The target is the Peptidase propeptide and YPEB domain-containing protein from Pseudoalteromonas, possibly a single domain of it.

Target sequence: MHYFNIIFLVLILSFPSFTDANNRAKQKAIGKKQAASLVQQKYPGKVLKIKDFKKHYKVRVLQPKGRVLDVTVNKKSGLVKKGKN

Starting nanobody, numbered sequentially like the target: QVQLQESGGGLVQPGGSLRLSCIASGRTFSDALLGWFRQVPGKERTFVSGIDNENGDTYYVNSVKGRFTISRDRAKNTVYLQMNSLKPEDTAVYYCAAWDFDGWREYWGQGTQVTVSS

Predicted complex (target, then binder):
Amino acid sequence: MHYFNIIFLVLILSFPSFTDANNRAKQKAIGKKQAASLVQQKYPGKVLKIKDFKKHYKVRVLQPKGRVLDVTVNKKSGLVKKGKN
Amino acid sequence: QVQLQESGGGLVQPGGSLRLSCIASGRTFSDALLGWFRQVPGKERTFVSGIDNENGDTYYVNSVKGRFTISRDRAKNTVYLQMNSLKPEDTAVYYCAAWDFDGWREYWGQGTQVTVSS
Repeated sequence: MHYFNIIFLVLILSFPSFTDANNRAKQKAIGKKQAASLVQQKYPGKVLKIKDFKKHYKVRVLQPKGRVLDVTVNKKSGLVKKGKN
Repeated sequence: QVQLQESGGGLVQPGGSLRLSCIASGRTFSDALLGWFRQVPGKERTFVSGIDNENGDTYYVNSVKGRFTISRDRAKNTVYLQMNSLKPEDTAVYYCAAWDFDGWREYWGQGTQVTVSS
């Protein structure tokens, strides 16, 4: 009669997130949009520039207090690291 | 050896104008952010304006938008800051800076004093 159903069983959320992570790591390299998002999560600020290299992106960020920061994003792992000084 | 040298600072009345210049020597910065910071005694340097030397994109802090204009002359390896409608709050030492994207290095000039006072 009514929509009253039904709990979606959250028990199924045990789906294989660990397995999914491994499989997804094999499938595709990280694109520019995703790289910018990963950088902003770790270093909040305005992304000024992204350069595309063979194994990584170089990303320039202007942070809220005006600091300029250059970082790399690994295309396979998504690891964000500060560049050299 | 890379050097940045500012010029064009001085004393000016409120509402006046100044043009800062920064000449880079020792190398050409093909892919760098060139810019200006300012510092009031006892405080940290703060960003004023920048220009991407490769593509010409410009950036400004909100307090100077519409009053300051950054530009560059790539042939002279020089960046300029035209400062119009100056206010006492613009009084500071102005530093030229370059962030070399290819070399992962930052460079700073020695600074030039700008004083806006009646």

All structures and outcomes here were computed, and none was measured in an experiment.

## Trial 1

E54S/D57K/E106D gave a far better predicted binder and became the best design so far. In CDR2, Ser54 gave up Glu54's salt bridge to target Lys49, and position 57 still had no lasting contact. In CDR3, the shorter Asp106 paired with target Arg60, which Glu106 had not done. The pose shifted, bringing binder Trp104 against target Lys49, Lys51 and Arg60. The new charge pair may have helped, but no mutation was tested alone.

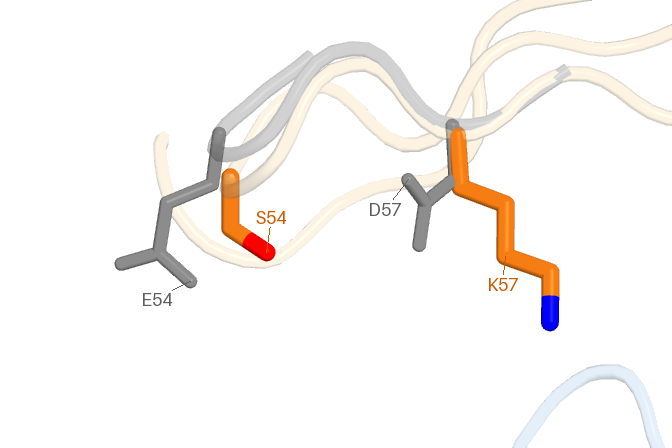
E54S and D57K, with the old binder laid onto the new pose, old side chains gray and new ones orange; target residues, blue in close-ups, are too distant to appear. Only one of the repeated predictions is pictured each time, with dashes for its possible hydrogen bonds; a bond that most other predictions lack is treated as absent in the text.

## Trial 2

W104Q, in CDR3, made a poorer predicted binder and was dropped. Trp104 had lain against target Lys49, Lys51, Phe53, Lys58, Val59 and Arg60 and hydrogen-bonded to Asp70. Glutamine only grazed Lys58, and the pose moved. Lysine and arginine have long hydrocarbon stems, which a broad indole ring probably covers better than a small amide can.

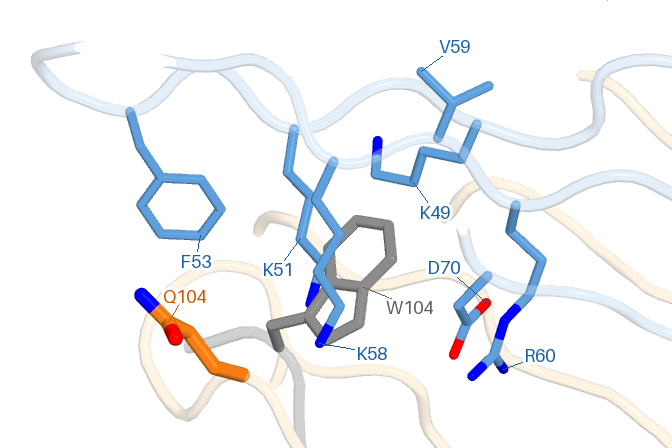
W104Q with target Lys49, Lys51, Phe53, Lys58, Val59, Arg60 and Asp70.

## Trial 3

With D31E/Y59F/F101E, the nanobody was a poorer predicted binder, and the mutations were not kept. In CDR1, Glu31 traded Asp31's salt bridges to target Lys49 and Lys51 for a backbone hydrogen bond to Lys49. Phe59 in CDR2 preserved the tyrosine's contacts with target Lys46 and Leu48. In a shifted pose, CDR3's Glu101 touched target Lys51 where Phe101 had touched Lys49. Neither glutamate formed a salt bridge, suggesting that charge needs the right placement.

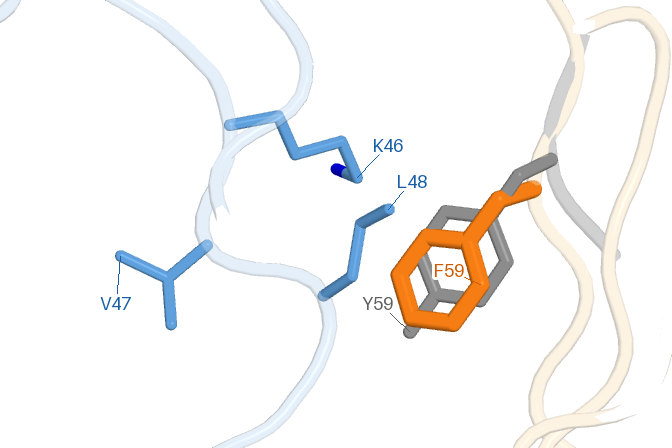
Y59F with target Lys46, Val47 and Leu48.

## Trial 4

The CDR3 mutations D102N/W104Y/D106L produced a far poorer predicted binder and were discarded. Asn102 reduced a salt bridge with target Lys51 to a hydrogen bond. Tyr104 retained only Lys58 from the tryptophan's target patch, and Leu106 lost the pairing with target Arg60, just brushing Asn85 as the pose changed. Removing acids and shrinking the ring could each have hurt on this basic surface.

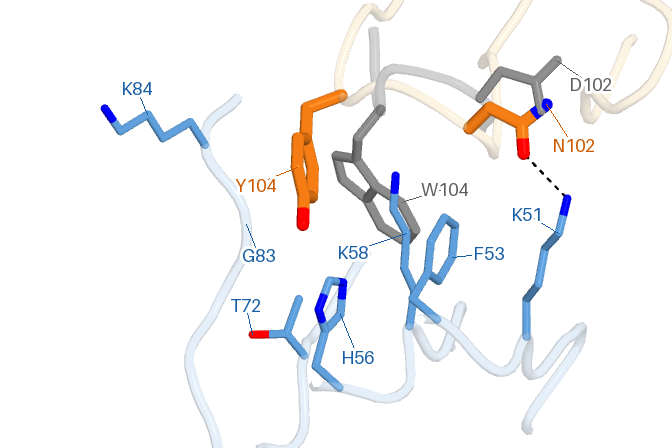
W104Y and D102N near target Lys51, Phe53, His56 and Lys58, with the old binder laid onto the new pose.

## Trial 5

D31G/F101S/D102G was a far poorer predicted binder and was set aside. It removed the aspartates that had paired with target Lys49 and Lys51, along with the ring resting on Lys49. The variant could not be placed reliably, so its contacts are unknown. Glycine and serine offer little to such lysines, and the glycines may also have loosened the loops.

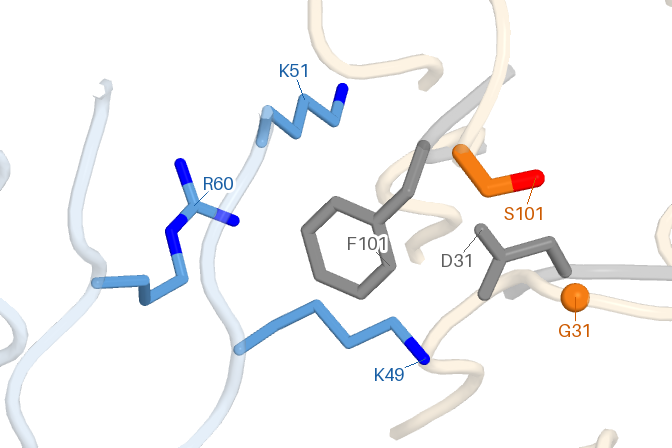
F101S and D31G with target Lys49, Lys51 and Arg60.

## Trial 6

On its own, F101W yielded a far poorer predicted binder, so Phe101 stayed. The larger ring reached target Lys51 and Arg60 as well as Lys49. However, the pose shifted, and binder Trp104 lost Lys49 and Lys51 while binder Trp99 left target Leu48. The extra bulk may have gained its contacts at its neighbours' expense.

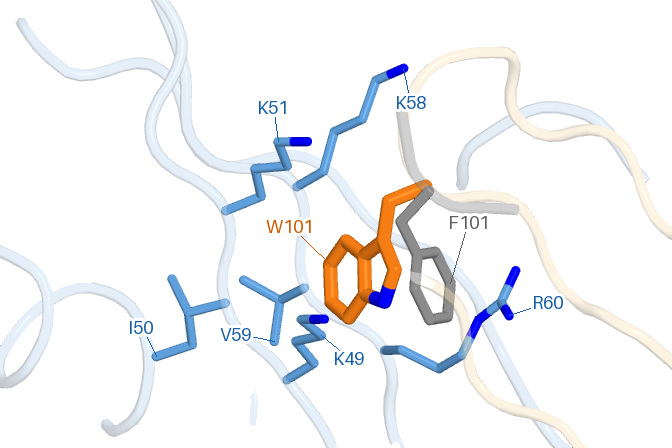
F101W near target Lys49, Lys51, Lys58 and Arg60, with the old binder laid onto the new pose.

## Trial 7

Y59I/D106G led to a far poorer predicted binder and went no further. Tyr59 had covered target Lys46 and Leu48, and Asp106 had paired with target Arg60. No dependable pose emerged for the variant. Isoleucine lacks a flat ring and glycine cannot form a salt bridge, so either loss could have mattered.

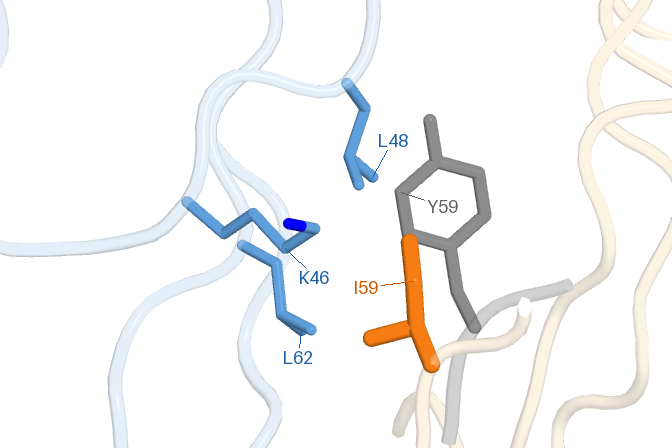
Y59I with target Lys46, Leu48 and Leu62.

## Trial 8

A far poorer predicted binder came from F101H, which was rejected. Phe101 had rested on target Lys49, whereas histidine only skimmed Lys51. The binder moved, losing Asp31's salt bridge to target Lys51 and Trp99's contacts with target Leu48 and Val68. Together with F101W, this suggested that aromatic character was not enough, and that ring size and polarity counted too.

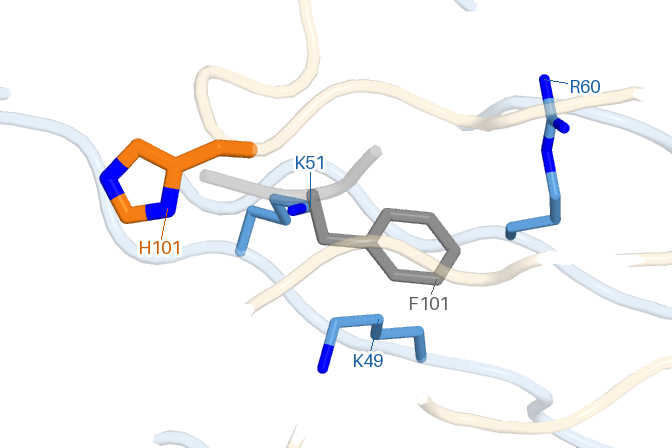
F101H with target Lys49, Lys51 and Arg60.

## Trial 9

D31H resulted in a poorer predicted binder, and the aspartate was retained. Asp31 had formed salt bridges with target Lys49 and Lys51, but the largely neutral histidine made no persistent contact. Binder Asp102's salt bridge to Lys51 also gave way to a backbone hydrogen bond. As a lone mutation, this supported a role for a well-placed negative charge at position 31.

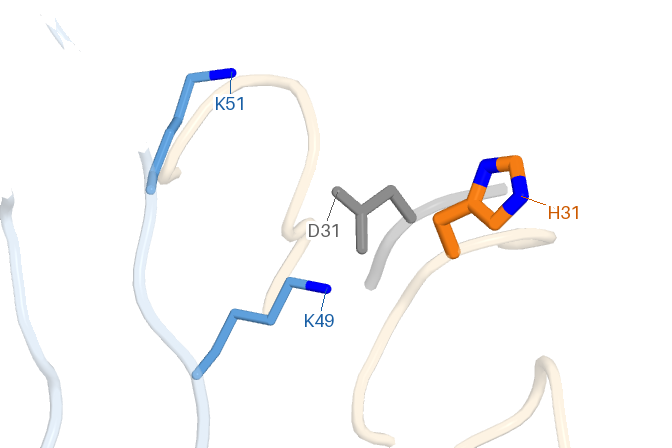
D31H with target Lys49 and Lys51.

## Trial 10

The nanobody carrying D31T/D106H was a far poorer predicted binder and was not pursued. Thr31 only lightly touched target Lys49 and Arg60, and His106 lay against target Asn85, so the salt bridges at both positions were gone. Binder Asp52 picked up target Lys49 in the altered pose, but apparently could not make up for the missing acids.

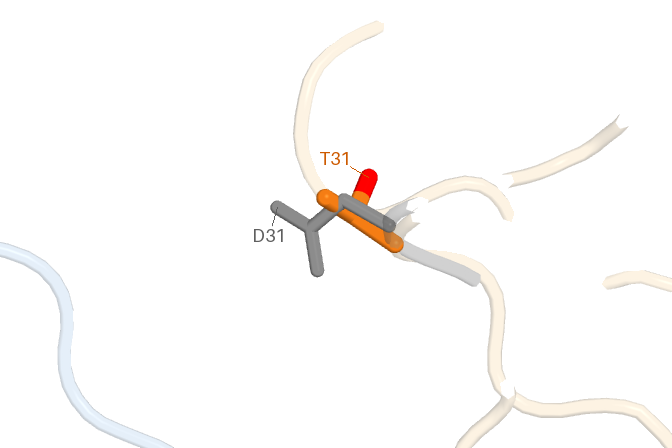
D31T, with the old binder laid onto the new pose and no target residue near enough to draw.

## Trial 11

Y59I/F101R/D106Y made a far poorer predicted binder and was abandoned. It removed the rings that had met target Lys46, Leu48 and Lys49, and the acid paired with Arg60. Its placement was too uncertain to read contacts from. An arginine at 101 might be repelled by the basic target residues nearby, though its effect was not isolated.

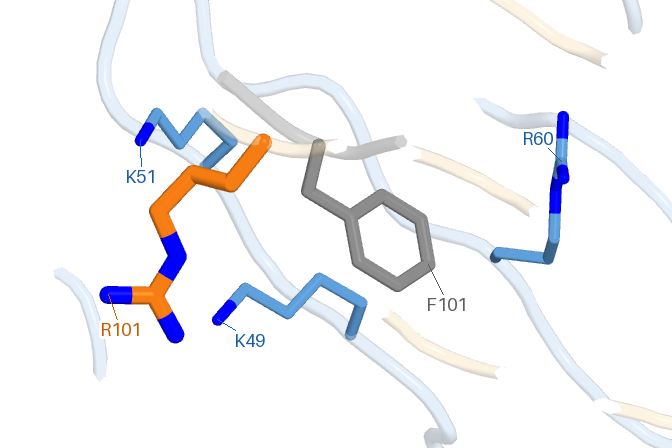
F101R near target Lys49, Lys51 and Arg60, with the variant laid onto the earlier design's pose.

## Trial 12

S30T/L33I, in CDR1, gave a better predicted binder and became the best design so far. Position 30 had no stable target contact before or after. Ile33 settled against target Leu48, which Leu33 had scarcely reached. Binder Asp52 gained a salt bridge to target Lys49, while binder Asp102 lost its own to Lys51. A closer hydrophobic fit is a plausible explanation, but a contribution from Thr30 cannot be excluded.

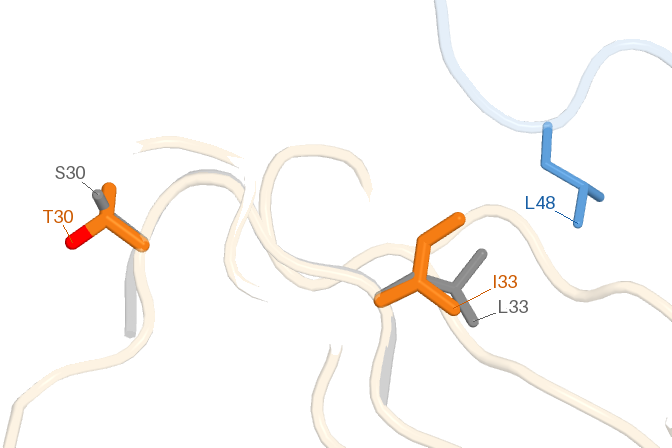
L33I and S30T with target Leu48.

## Trial 13

With W99Q in CDR3, the design was a far poorer predicted binder, and the mutation was dropped. Trp99 had contacted target Leu48, Arg60 and Val68. Glutamine kept only Arg60, adding a hydrogen bond to it, while the pose shifted and binder Trp104 came off target Lys51. A polar amide may be ill suited to this partly hydrophobic site.

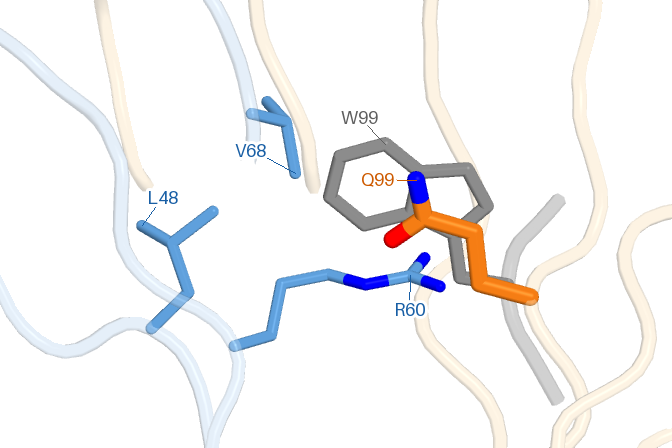
W99Q with target Leu48, Arg60 and Val68.

## Trial 14

D31E/F101W was a far poorer predicted binder and was not carried forward. In the best design so far, Asp31 paired with target Lys49 and Lys51, and Phe101 lay against both and Arg60. Lengthening the acid and enlarging the ring left no trustworthy pose. This agreed with the earlier result for F101W alone, leaving Glu31's share unclear.

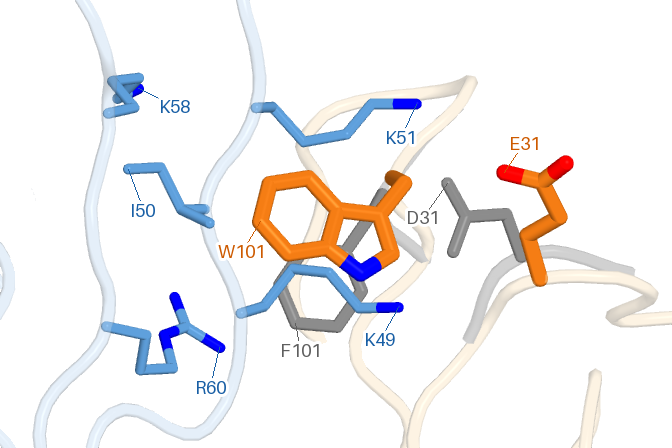
F101W and D31E near target Lys49, Lys51, Lys58 and Arg60, with the variant laid onto the earlier design's pose.

## Trial 15

Changing CDR3 by F101P/D102A/D106G produced a far poorer predicted binder, which was discarded. The mutations took away Phe101's ring, Asp102's faint contact with target Lys51 and Asp106's salt bridge to target Arg60. The variant's position on the target remained uncertain. Proline and glycine may also have reshaped the loop.

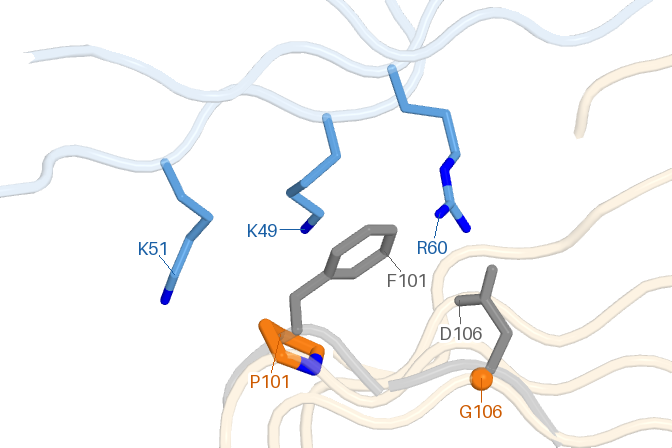
F101P and D106G near target Lys49, Lys51 and Arg60, with the variant laid onto the earlier design's pose.

## Trial 16

F101V yielded a far poorer predicted binder, leaving Phe101 in place. Valine still touched target Lys49 and Lys51 but no longer reached Arg60. Binder Trp104 lost its packing and hydrogen bond with target Asp70, and binder Asp31 lost target Lys51. Hydrophobicity alone seemed insufficient, and phenylalanine's shape may help position the surrounding side chains.

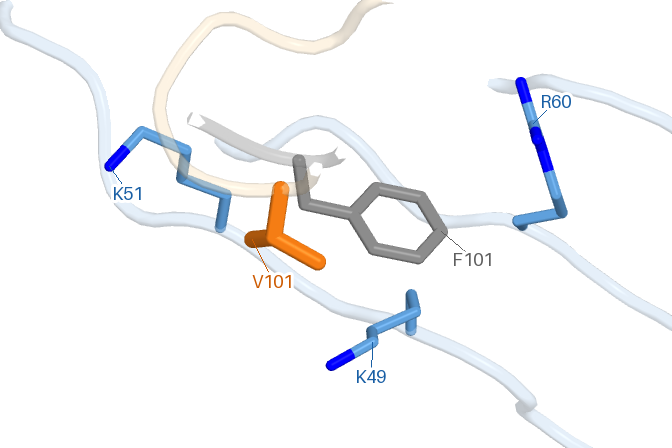
F101V with target Lys49, Lys51 and Arg60.

## Trial 17

A better predicted binder came from W99M, which became the best design so far. Methionine kept Trp99's contact with target Arg60 but gave up Leu48 and Val68. Binder Phe101 gained a backbone hydrogen bond to target Lys51, Asp102 regained its salt bridge there, and Trp104 reached target Lys49, although binder Asp52 lost that lysine. Glutamine had shed the same Leu48 and Val68 contacts, so their loss does not explain the opposite outcomes. A flexible, nonpolar side chain may have let CDR3 settle more favorably.

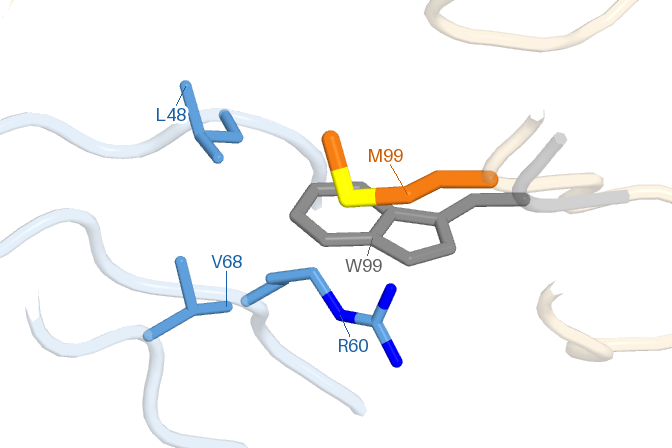
W99M with target Leu48, Arg60 and Val68.

## Trial 18

D31N/Y59N/D102Y made a far poorer predicted binder and was not kept. Asn31 only brushed target Lys49, and Tyr102 had no consistent contact, so the salt bridges to Lys49 and Lys51 disappeared. Asn59 still met target Lys46 and Leu48 and added a hydrogen bond to Lys46. Binder Phe101 and Trp104 lost their hydrogen bonds to the target. The missing charges are a likely cause, though not an isolated one.

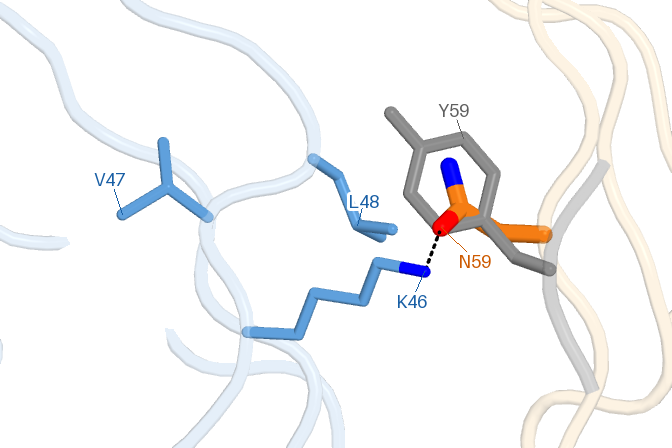
Y59N with target Lys46, Val47 and Leu48.

## The resulting design

The best design overall came from trial 17 and carried S30T/L33I/E54S/D57K/W99M/E106D. It was a far better predicted binder than the starting nanobody, with a confidently modelled interface.

Final sequence: QVQLQESGGGLVQPGGSLRLSCIASGRTFTDAILGWFRQVPGKERTFVSGIDNSNGKTYYVNSVKGRFTISRDRAKNTVYLQMNSLKPEDTAVYYCAAMDFDGWRDYWGQGTQVTVSS

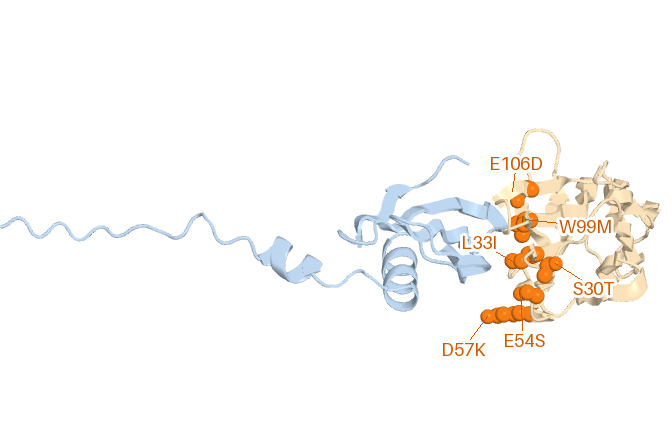
The whole final complex, with the target pale blue, the binder pale orange and side chains that differ from the start as orange spheres.

## What the predictions favor

The predictions favored a binder that met both the charged tips and the hydrocarbon stems of target Lys49, Lys51 and Arg60. Binder Asp31, Asp102 and Asp106, respectively, supplied the opposing charges. Only position 31 was tested alone, but every variant that replaced one of these aspartates was a poorer predicted binder.

Against the stems, the predictions favored phenylalanine at binder position 101 and tryptophan at 104, which also hydrogen-bonded to target Asp70. At 99, beside target Arg60, methionine was preferred to tryptophan, and tryptophan to glutamine. Binder Ile33 and Tyr59 covered target Leu48, although neither was varied alone. In the framework, Phe47 lay against target Leu62, Gly66 and Val68 and was never mutated.

The changes to avoid, by these predictions, were removing those aspartates, putting glutamine at 99 or 104, and replacing Phe101 with a larger, smaller or more polar side chain. An added contact or hydrogen bond was no guarantee of a better predicted binder, especially when neighbouring CDR3 residues lost theirs.